# Nanobody replacements against phosphonoacetate hydrolase

The nanobody covered a surface of phosphonoacetate hydrolase made of strands and neighbouring loops, with acidic side chains in one region and nonpolar ones in another. All structures and binding outcomes described here were computed, and none came from an assay.

Target sequence: MEVKDSNGNLLNDGDSVTVIKDLKVRGSSGVIKRGTMVRNIRLTDFEGEVEGKVEKTMMVLKTEFLKKA

Starting nanobody: QLQLVESGGGLVQAGGSLRLSCTASGSADREGWFRQGPGKEREFVAYIFIADGRTYYADSVKGRFTISRDNAKNTLYLQMNSLKSEDTAVYYCAADILLGLVYERVWGKGTRVTVSS

This is the structural model for those sequences.
């Protein structure tokens, strides 16, 4: 299983990524702003997703919205 | 605030079966099982999408484990057959709540499964 960022770069557990566009979030945080860093990501078994903490909330983010830092 | 309560873990001999349950206090968009074995990192086991019932499994459990859901009881199941010692782990239920373009993930406390040889 290979998980790649929006530019095709390989992602691994523990990597950091940045969000490449504002991501609308209902409920807890409102908007994840472009440029937000998500550190210490964890891979799932879905090639298009990673798990990471954003402002104290565990999130699952689509890699099409992420760039490896 | 969504809460998840797992049950059904225990000790079972290799080749045996167990069924895990996870009761949710509210609605989610997809639910799944993960596990963490002794000295190992947490790994994905299975997912189900609530709206259409699509399922996905880790290769290590395909053909042996079945995820299902009783929507009336708001309860997720994992049927584990042909258990191996490698399946020994704490099993966690997870629920994903879609918030626009991201999921918020909520974890249960875990239920221990021990497979003896």
């Amino acid at each position: 299983m290979e998980v790649k960022d929006s530019n095709g770069n390989l992602l691994n557990d523990g990597d950091s990524v940045t969000v490449i566009k504002d991501l609308k979030v209902r409920g807890s945080s409102g908007v994840i702003k472009r440029g937000t860093m998500v550190r210490n990501i964890r891979l799932t078994d879905f090639e298009g997703e990673v798990e990471g903490k954003v402002e104290k909330t565990m999130m699952v983010l689509k890699t099409e919205f992420l760039k490896k830092a | 605030q969504l809460q998840l309560v797992e049950s059904g873990g225990g000790l079972v001999q290799a080749g045996g079966s167990l069924r895990l349950s996870c009761t949710a206090s509210g609605s989610a968009d997809r639910e799944g099982w993960f596990r963490q074995g002794p000295g190992k990192e947490r790994e994905f086991v299975a997912y189900i999408f609530i709206a259409d019932g699509r399922t996905y499994y880790a290769d290590s459990v395909k053909g042996r484990f079945t995820i299902s859901r009783d929507n009336a009881k708001n309860t997720l199941y994992l049927q584990m057959n042909s258990l191996k010692s490698e399946d020994t782990a704490v099993y966690y239920c997870a629920a994903d709540i879609l918030l626009g373009l991201v999921y918020e993930r909520v974890w249960g406390k875990g239920t221990r499964v021990t497979v003896s040889s």

Numbering runs sequentially along each chain, not by an antibody scheme. Each round began from the current lead, initially the starting nanobody.

## Round 1: R105Y

The predicted interaction between the target and the R105Y variant suffered greatly. In the binder's CDR3 loop, R105 had formed a salt bridge with target E51, paired backbones with M58 and rested against V60. With tyrosine, no reliable pose emerged, plausibly because a neutral ring could not replace the charge pairing.

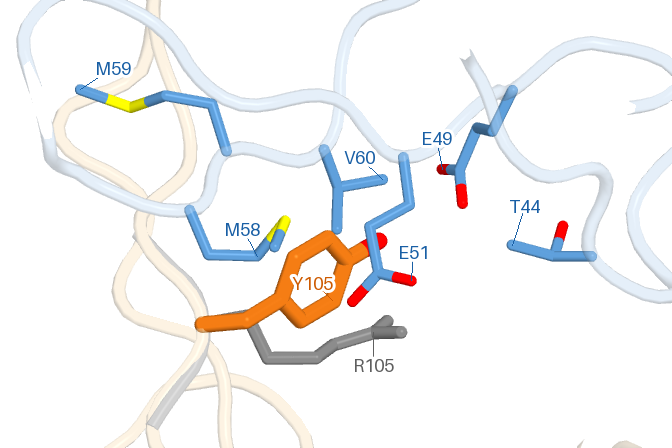
R105Y laid onto the earlier pose near target E51, M58 and V60, with the old side chain gray, the new one orange and target residues blue. Here and below, any dashes link polar atoms that lie close in one sampled model; only those that persist from model to model count as bonds in the text.

## Round 2: Y103F

The Y103F variant was predicted to engage the target about as strongly as the current lead did, and was not kept. Both CDR3 residues lay against target V60 and hydrogen-bonded to it backbone to backbone, so the hydroxyl appeared dispensable.

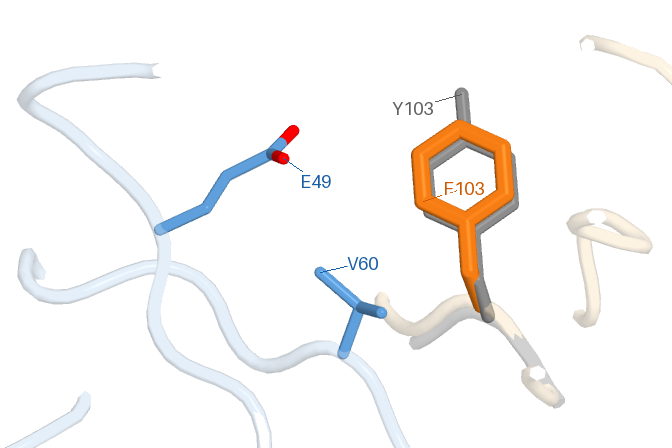
Y103F beside target E49 and V60.

## Round 3: Y47V/L99V/V102R

Variant Y47V/L99V/V102R showed a large loss in computed affinity and could not be placed reliably. Binder Y47, at the edge of CDR2, had touched target F46. In CDR3, L99 had met target V25, and V102 had nestled among target L23, V25, M59 and L61. Arginine probably suited that nonpolar cluster poorly, but its effect was not isolated.

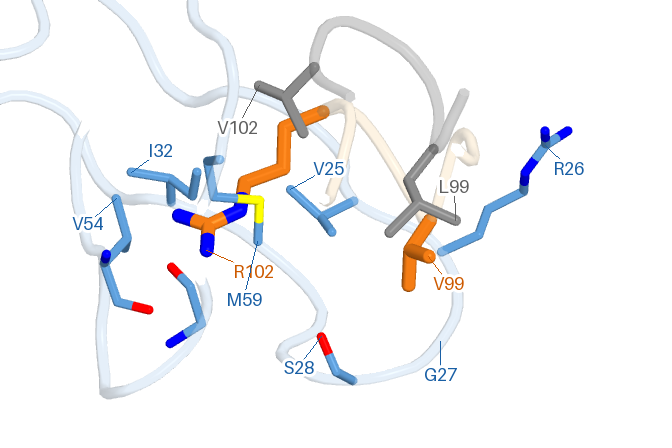
V102R and L99V laid onto the earlier pose near target V25, I32 and M59.

## Round 4: L98D/L99I/R105P

The modelled interaction suffered badly with L98D/L99I/R105P, leaving the pose uncertain. Previously, binder L98 had made a backbone hydrogen bond to target R26, and binder L99 had contacted target V25. Proline at binder 105 removed both a positive charge and a backbone NH, a plausible cause, although the other replacements may have contributed.

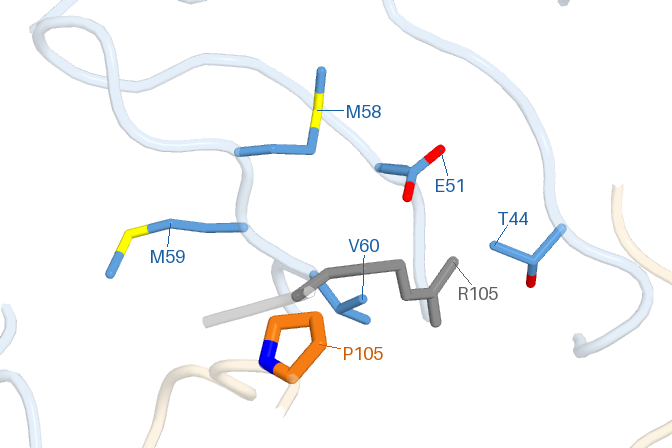
R105P near target E51, M58 and V60.

## Round 5: E104P

The E104P variant was predicted to engage the target far less strongly than the current lead did. Binder E104 had leaned on target T57, between two residues that paired with the target strand's backbone. Proline yielded no dependable pose and may have distorted that pairing.

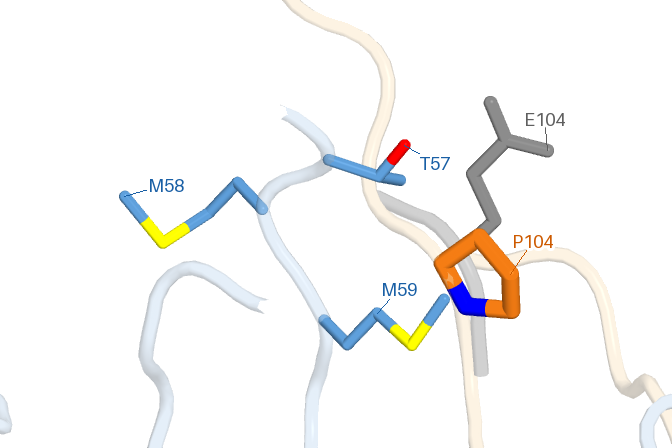
E104P alongside target T57, M58 and M59.

## Round 6: R30F

Variant R30F, assessed against the target, gave a large loss in predicted affinity. In CDR1, R30 had lain against target F46 and formed a salt bridge with E49. Phenylalanine could offer packing but no charge, which may explain why no convincing pose was found.

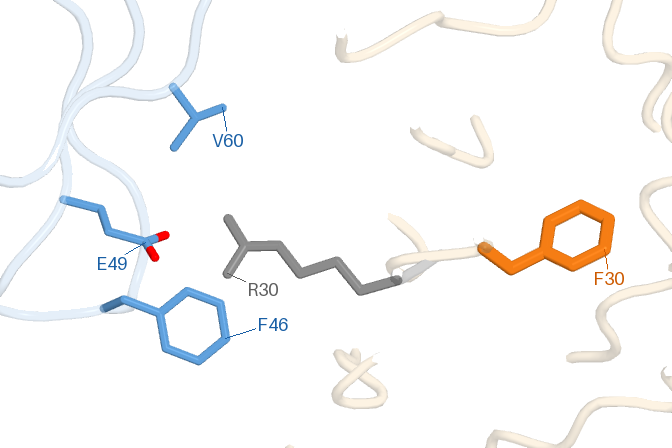
R30F laid onto the earlier pose near target F46, E49 and V60.

## Round 7: E104Q

The predicted interaction benefited from E104Q, and this variant became the current lead. Glutamine touched target T57 as glutamate had, while binder V102 lost contact with target M59, so the contacts did not explain the gain. Removing a negative charge near an acidic surface may have helped.

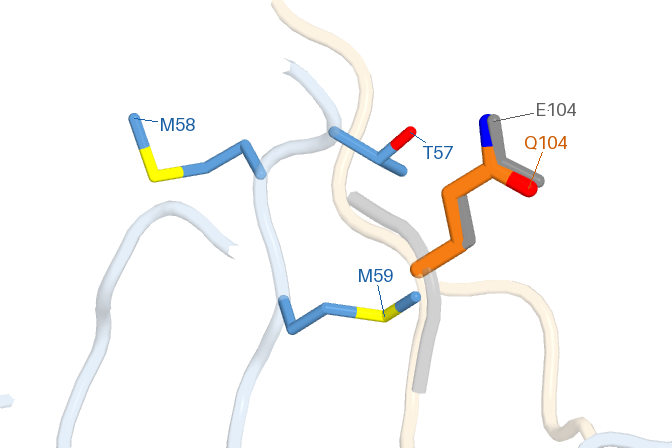
E104Q alongside target T57, M58 and M59.

## Round 8: L101D

In the model, the L101D variant engaged the target about as strongly as the current lead did, and it was set aside. In CDR3, L101 had contacted target L23 and F65. Aspartate kept L23, lost F65 and hydrogen-bonded to the target K24 backbone through both side chain and backbone. Binder V102 also regained target M59. The new contacts apparently offset the lost packing.

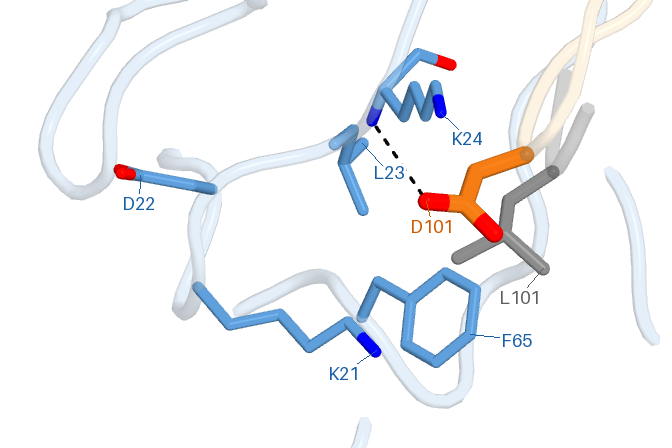
L101D near target L23, K24 and F65.

## Round 9: R30G/G100P/V102Y

For R30G/G100P/V102Y, the result was a steep drop in computed affinity, with no trustworthy pose. Glycine removed the side chain that had met target F46 and E49. Proline stiffened CDR3 where it had grazed target R26, and tyrosine added bulk where valine had met target L23 and L61. Any of these could have hurt.

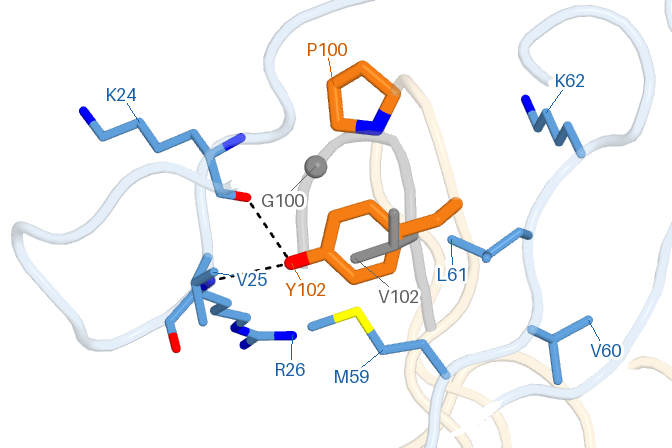
V102Y and G100P near target V25, R26 and L61.

## Round 10: Q104M

The predicted interaction was essentially unaffected by Q104M, so glutamine stayed. Both side chains rested on target T57, suggesting that a neutral, flexible residue sufficed and the amide was unnecessary.

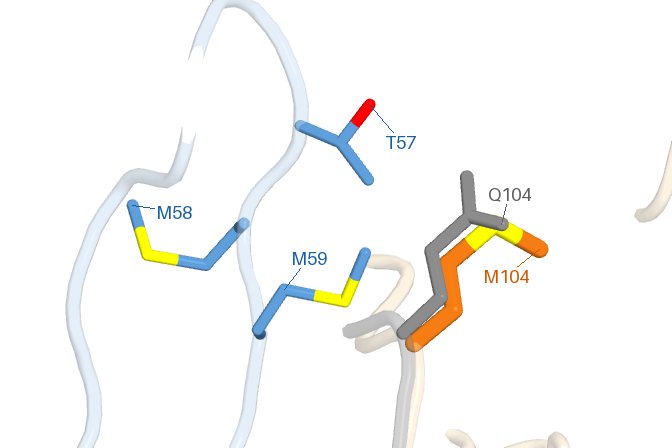
Q104M alongside target T57, M58 and M59.

## Round 11: Y47F/L101D/V102Q

The Y47F/L101D/V102Q variant was predicted to engage the target less strongly than the current lead did. Binder Q102 retained valine's contacts with target L23 and L61 and added a hydrogen bond to the K62 backbone, while binder L99 gained target M59. However, binder F47 lost target F46, and binder D101 gave up target L23 and F65, only brushing K24 and K62. These losses seemingly outweighed the gains.

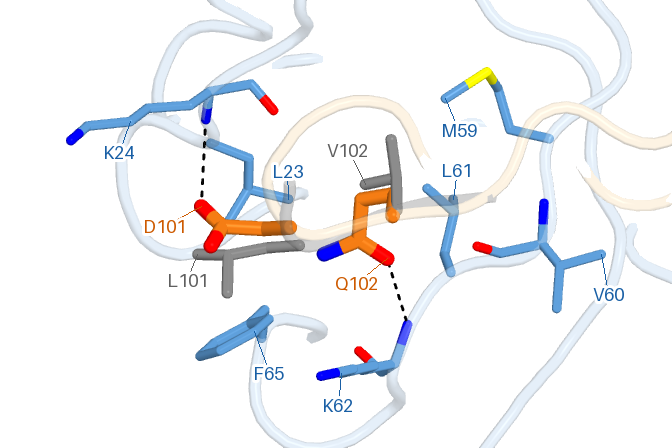
V102Q and L101D near target L23, K24, L61 and K62.

## Round 12: Y103L

Variant Y103L showed a large loss in modelled affinity and no reliable pose. Tyrosine had packed against target V60 and paired with its backbone. Since phenylalanine had been tolerated, an aromatic ring probably helped seat this part of CDR3.

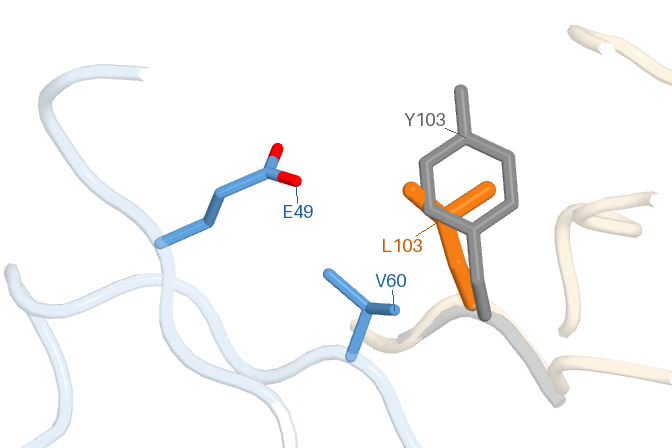
Y103L beside target E49 and V60.

## Round 13: L98F/L101D/V102Q

The predicted interaction benefited greatly from L98F/L101D/V102Q, and all three joined E104Q in the current lead. Binder L98 had by then no stable contact, and F98 only grazed target R26. Binder D101 retained target L23 and F65, added a salt bridge with K21, and packed against K24 while hydrogen-bonding to its backbone. Binder Q102 also bonded to that backbone, kept target L61 and exchanged L23 for I32. Binder L99 gained target M59.

These polar side chains seemed well matched to a target loop bearing lysines and available backbone groups. Yet the same pair had fared worse alongside Y47F, so its benefit may have depended on F98, on retaining Y47, or on both.

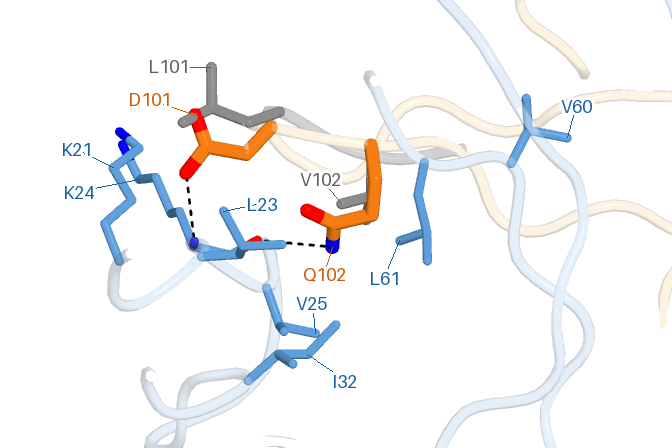
L101D and V102Q near target K21, K24, I32 and L61.

## Round 14: D96E

The D96E variant was expected to engage the target far less strongly than the current lead did, and its pose was unresolved. At the base of CDR3, D96 had scarcely reached target V60, a contact too slight to explain the loss. The longer side chain may have disturbed the loop's shape.

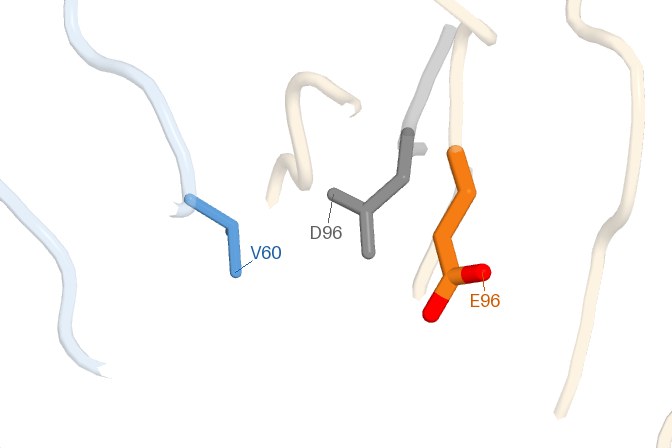
D96E near target V60.

## Round 15: R54K

Variant R54K gave no appreciable change in computed affinity and was not adopted. Neither basic residue made a lasting target contact from this CDR2 position.

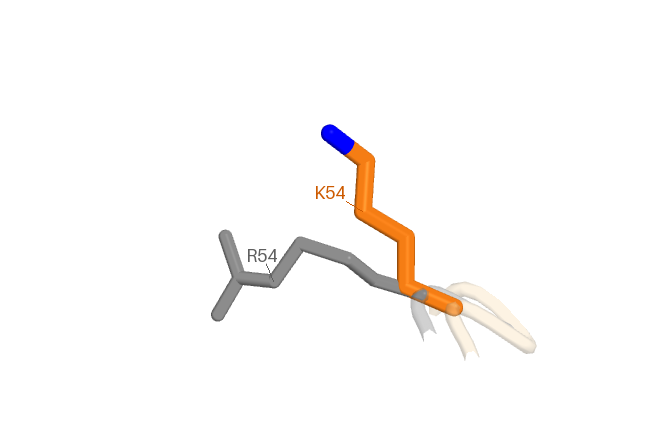
R54K, with no target residue close enough to draw.

## Round 16: I50L

The modelled interaction was largely unaffected by I50L, and the current lead stood. Neither isomer contacted the target consistently from this CDR2 site, which probably explained the tolerance.

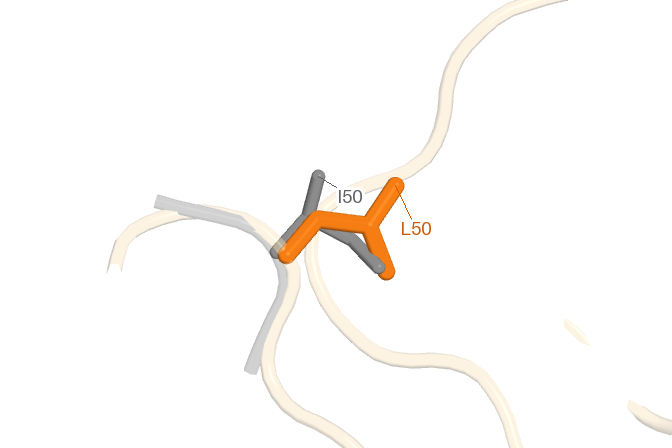
I50L, with no target residue within drawing range.

## Round 17: Y47N

The Y47N variant was predicted to engage the target more strongly than the current lead did, and was kept. Asparagine preserved the contact with target F46 and added a hydrogen bond to D45. Elsewhere, binder F34 met target D45, and binder R105 hydrogen-bonded to target T44. Against that, binder D96 came near the like-charged target D45, and binder Y103 stopped packing against target V60. A smaller polar side chain may have let the acidic target loop settle closer.

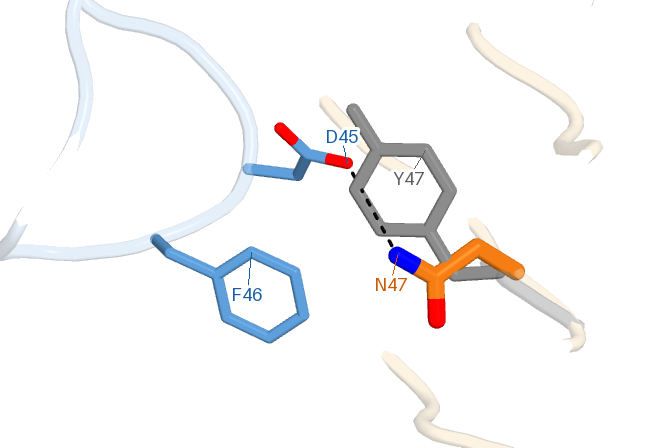
Y47N beside target D45 and F46.

## The resulting design: Y47N/L98F/L101D/V102Q/E104Q

The best design carried Y47N/L98F/L101D/V102Q/E104Q. Its predicted binding was far better than the starting nanobody's, with a confidently modelled interface.

Final sequence: QLQLVESGGGLVQAGGSLRLSCTASGSADREGWFRQGPGKEREFVANIFIADGRTYYADSVKGRFTISRDNAKNTLYLQMNSLKSEDTAVYYCAADIFLGDQYQRVWGKGTRVTVSS

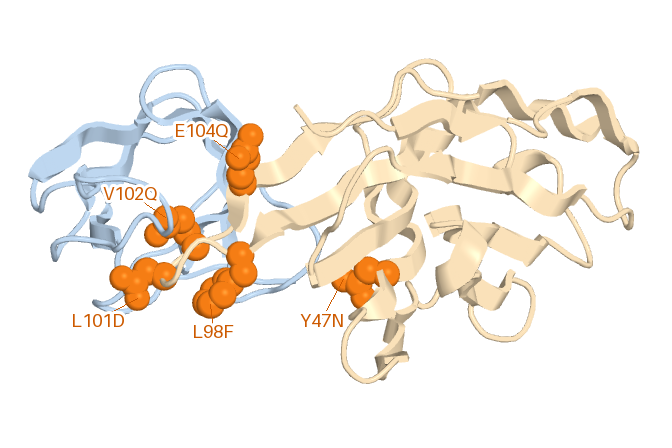
The whole final complex, with the target pale blue, the binder pale orange and side chains that differ from the start as orange spheres.

## What the target wanted from a binder

The predictions favored a CDR3 that paired backbones with target M58 and V60, with an aromatic residue at binder 103, neutral glutamine or methionine at 104, and arginine at 105. Around the target's acidic D45, E49 and E51, they favored binder arginines at 30 and 105 and a small hydrogen-bonding asparagine at 47. Against the target loop from K21 to R26, they favored nonpolar binder L99 with D101 and Q102, a polar pair that improved the design in combination with F98.

The predictions argued against proline in the strand-pairing segment, aromatic replacements for binder R30 or R105, leucine at 103 and lengthening D96. Arginine and tyrosine at binder 102 were suspect, though tried only in combinations. Conservative replacements at binder 50 and 54 offered no predicted benefit.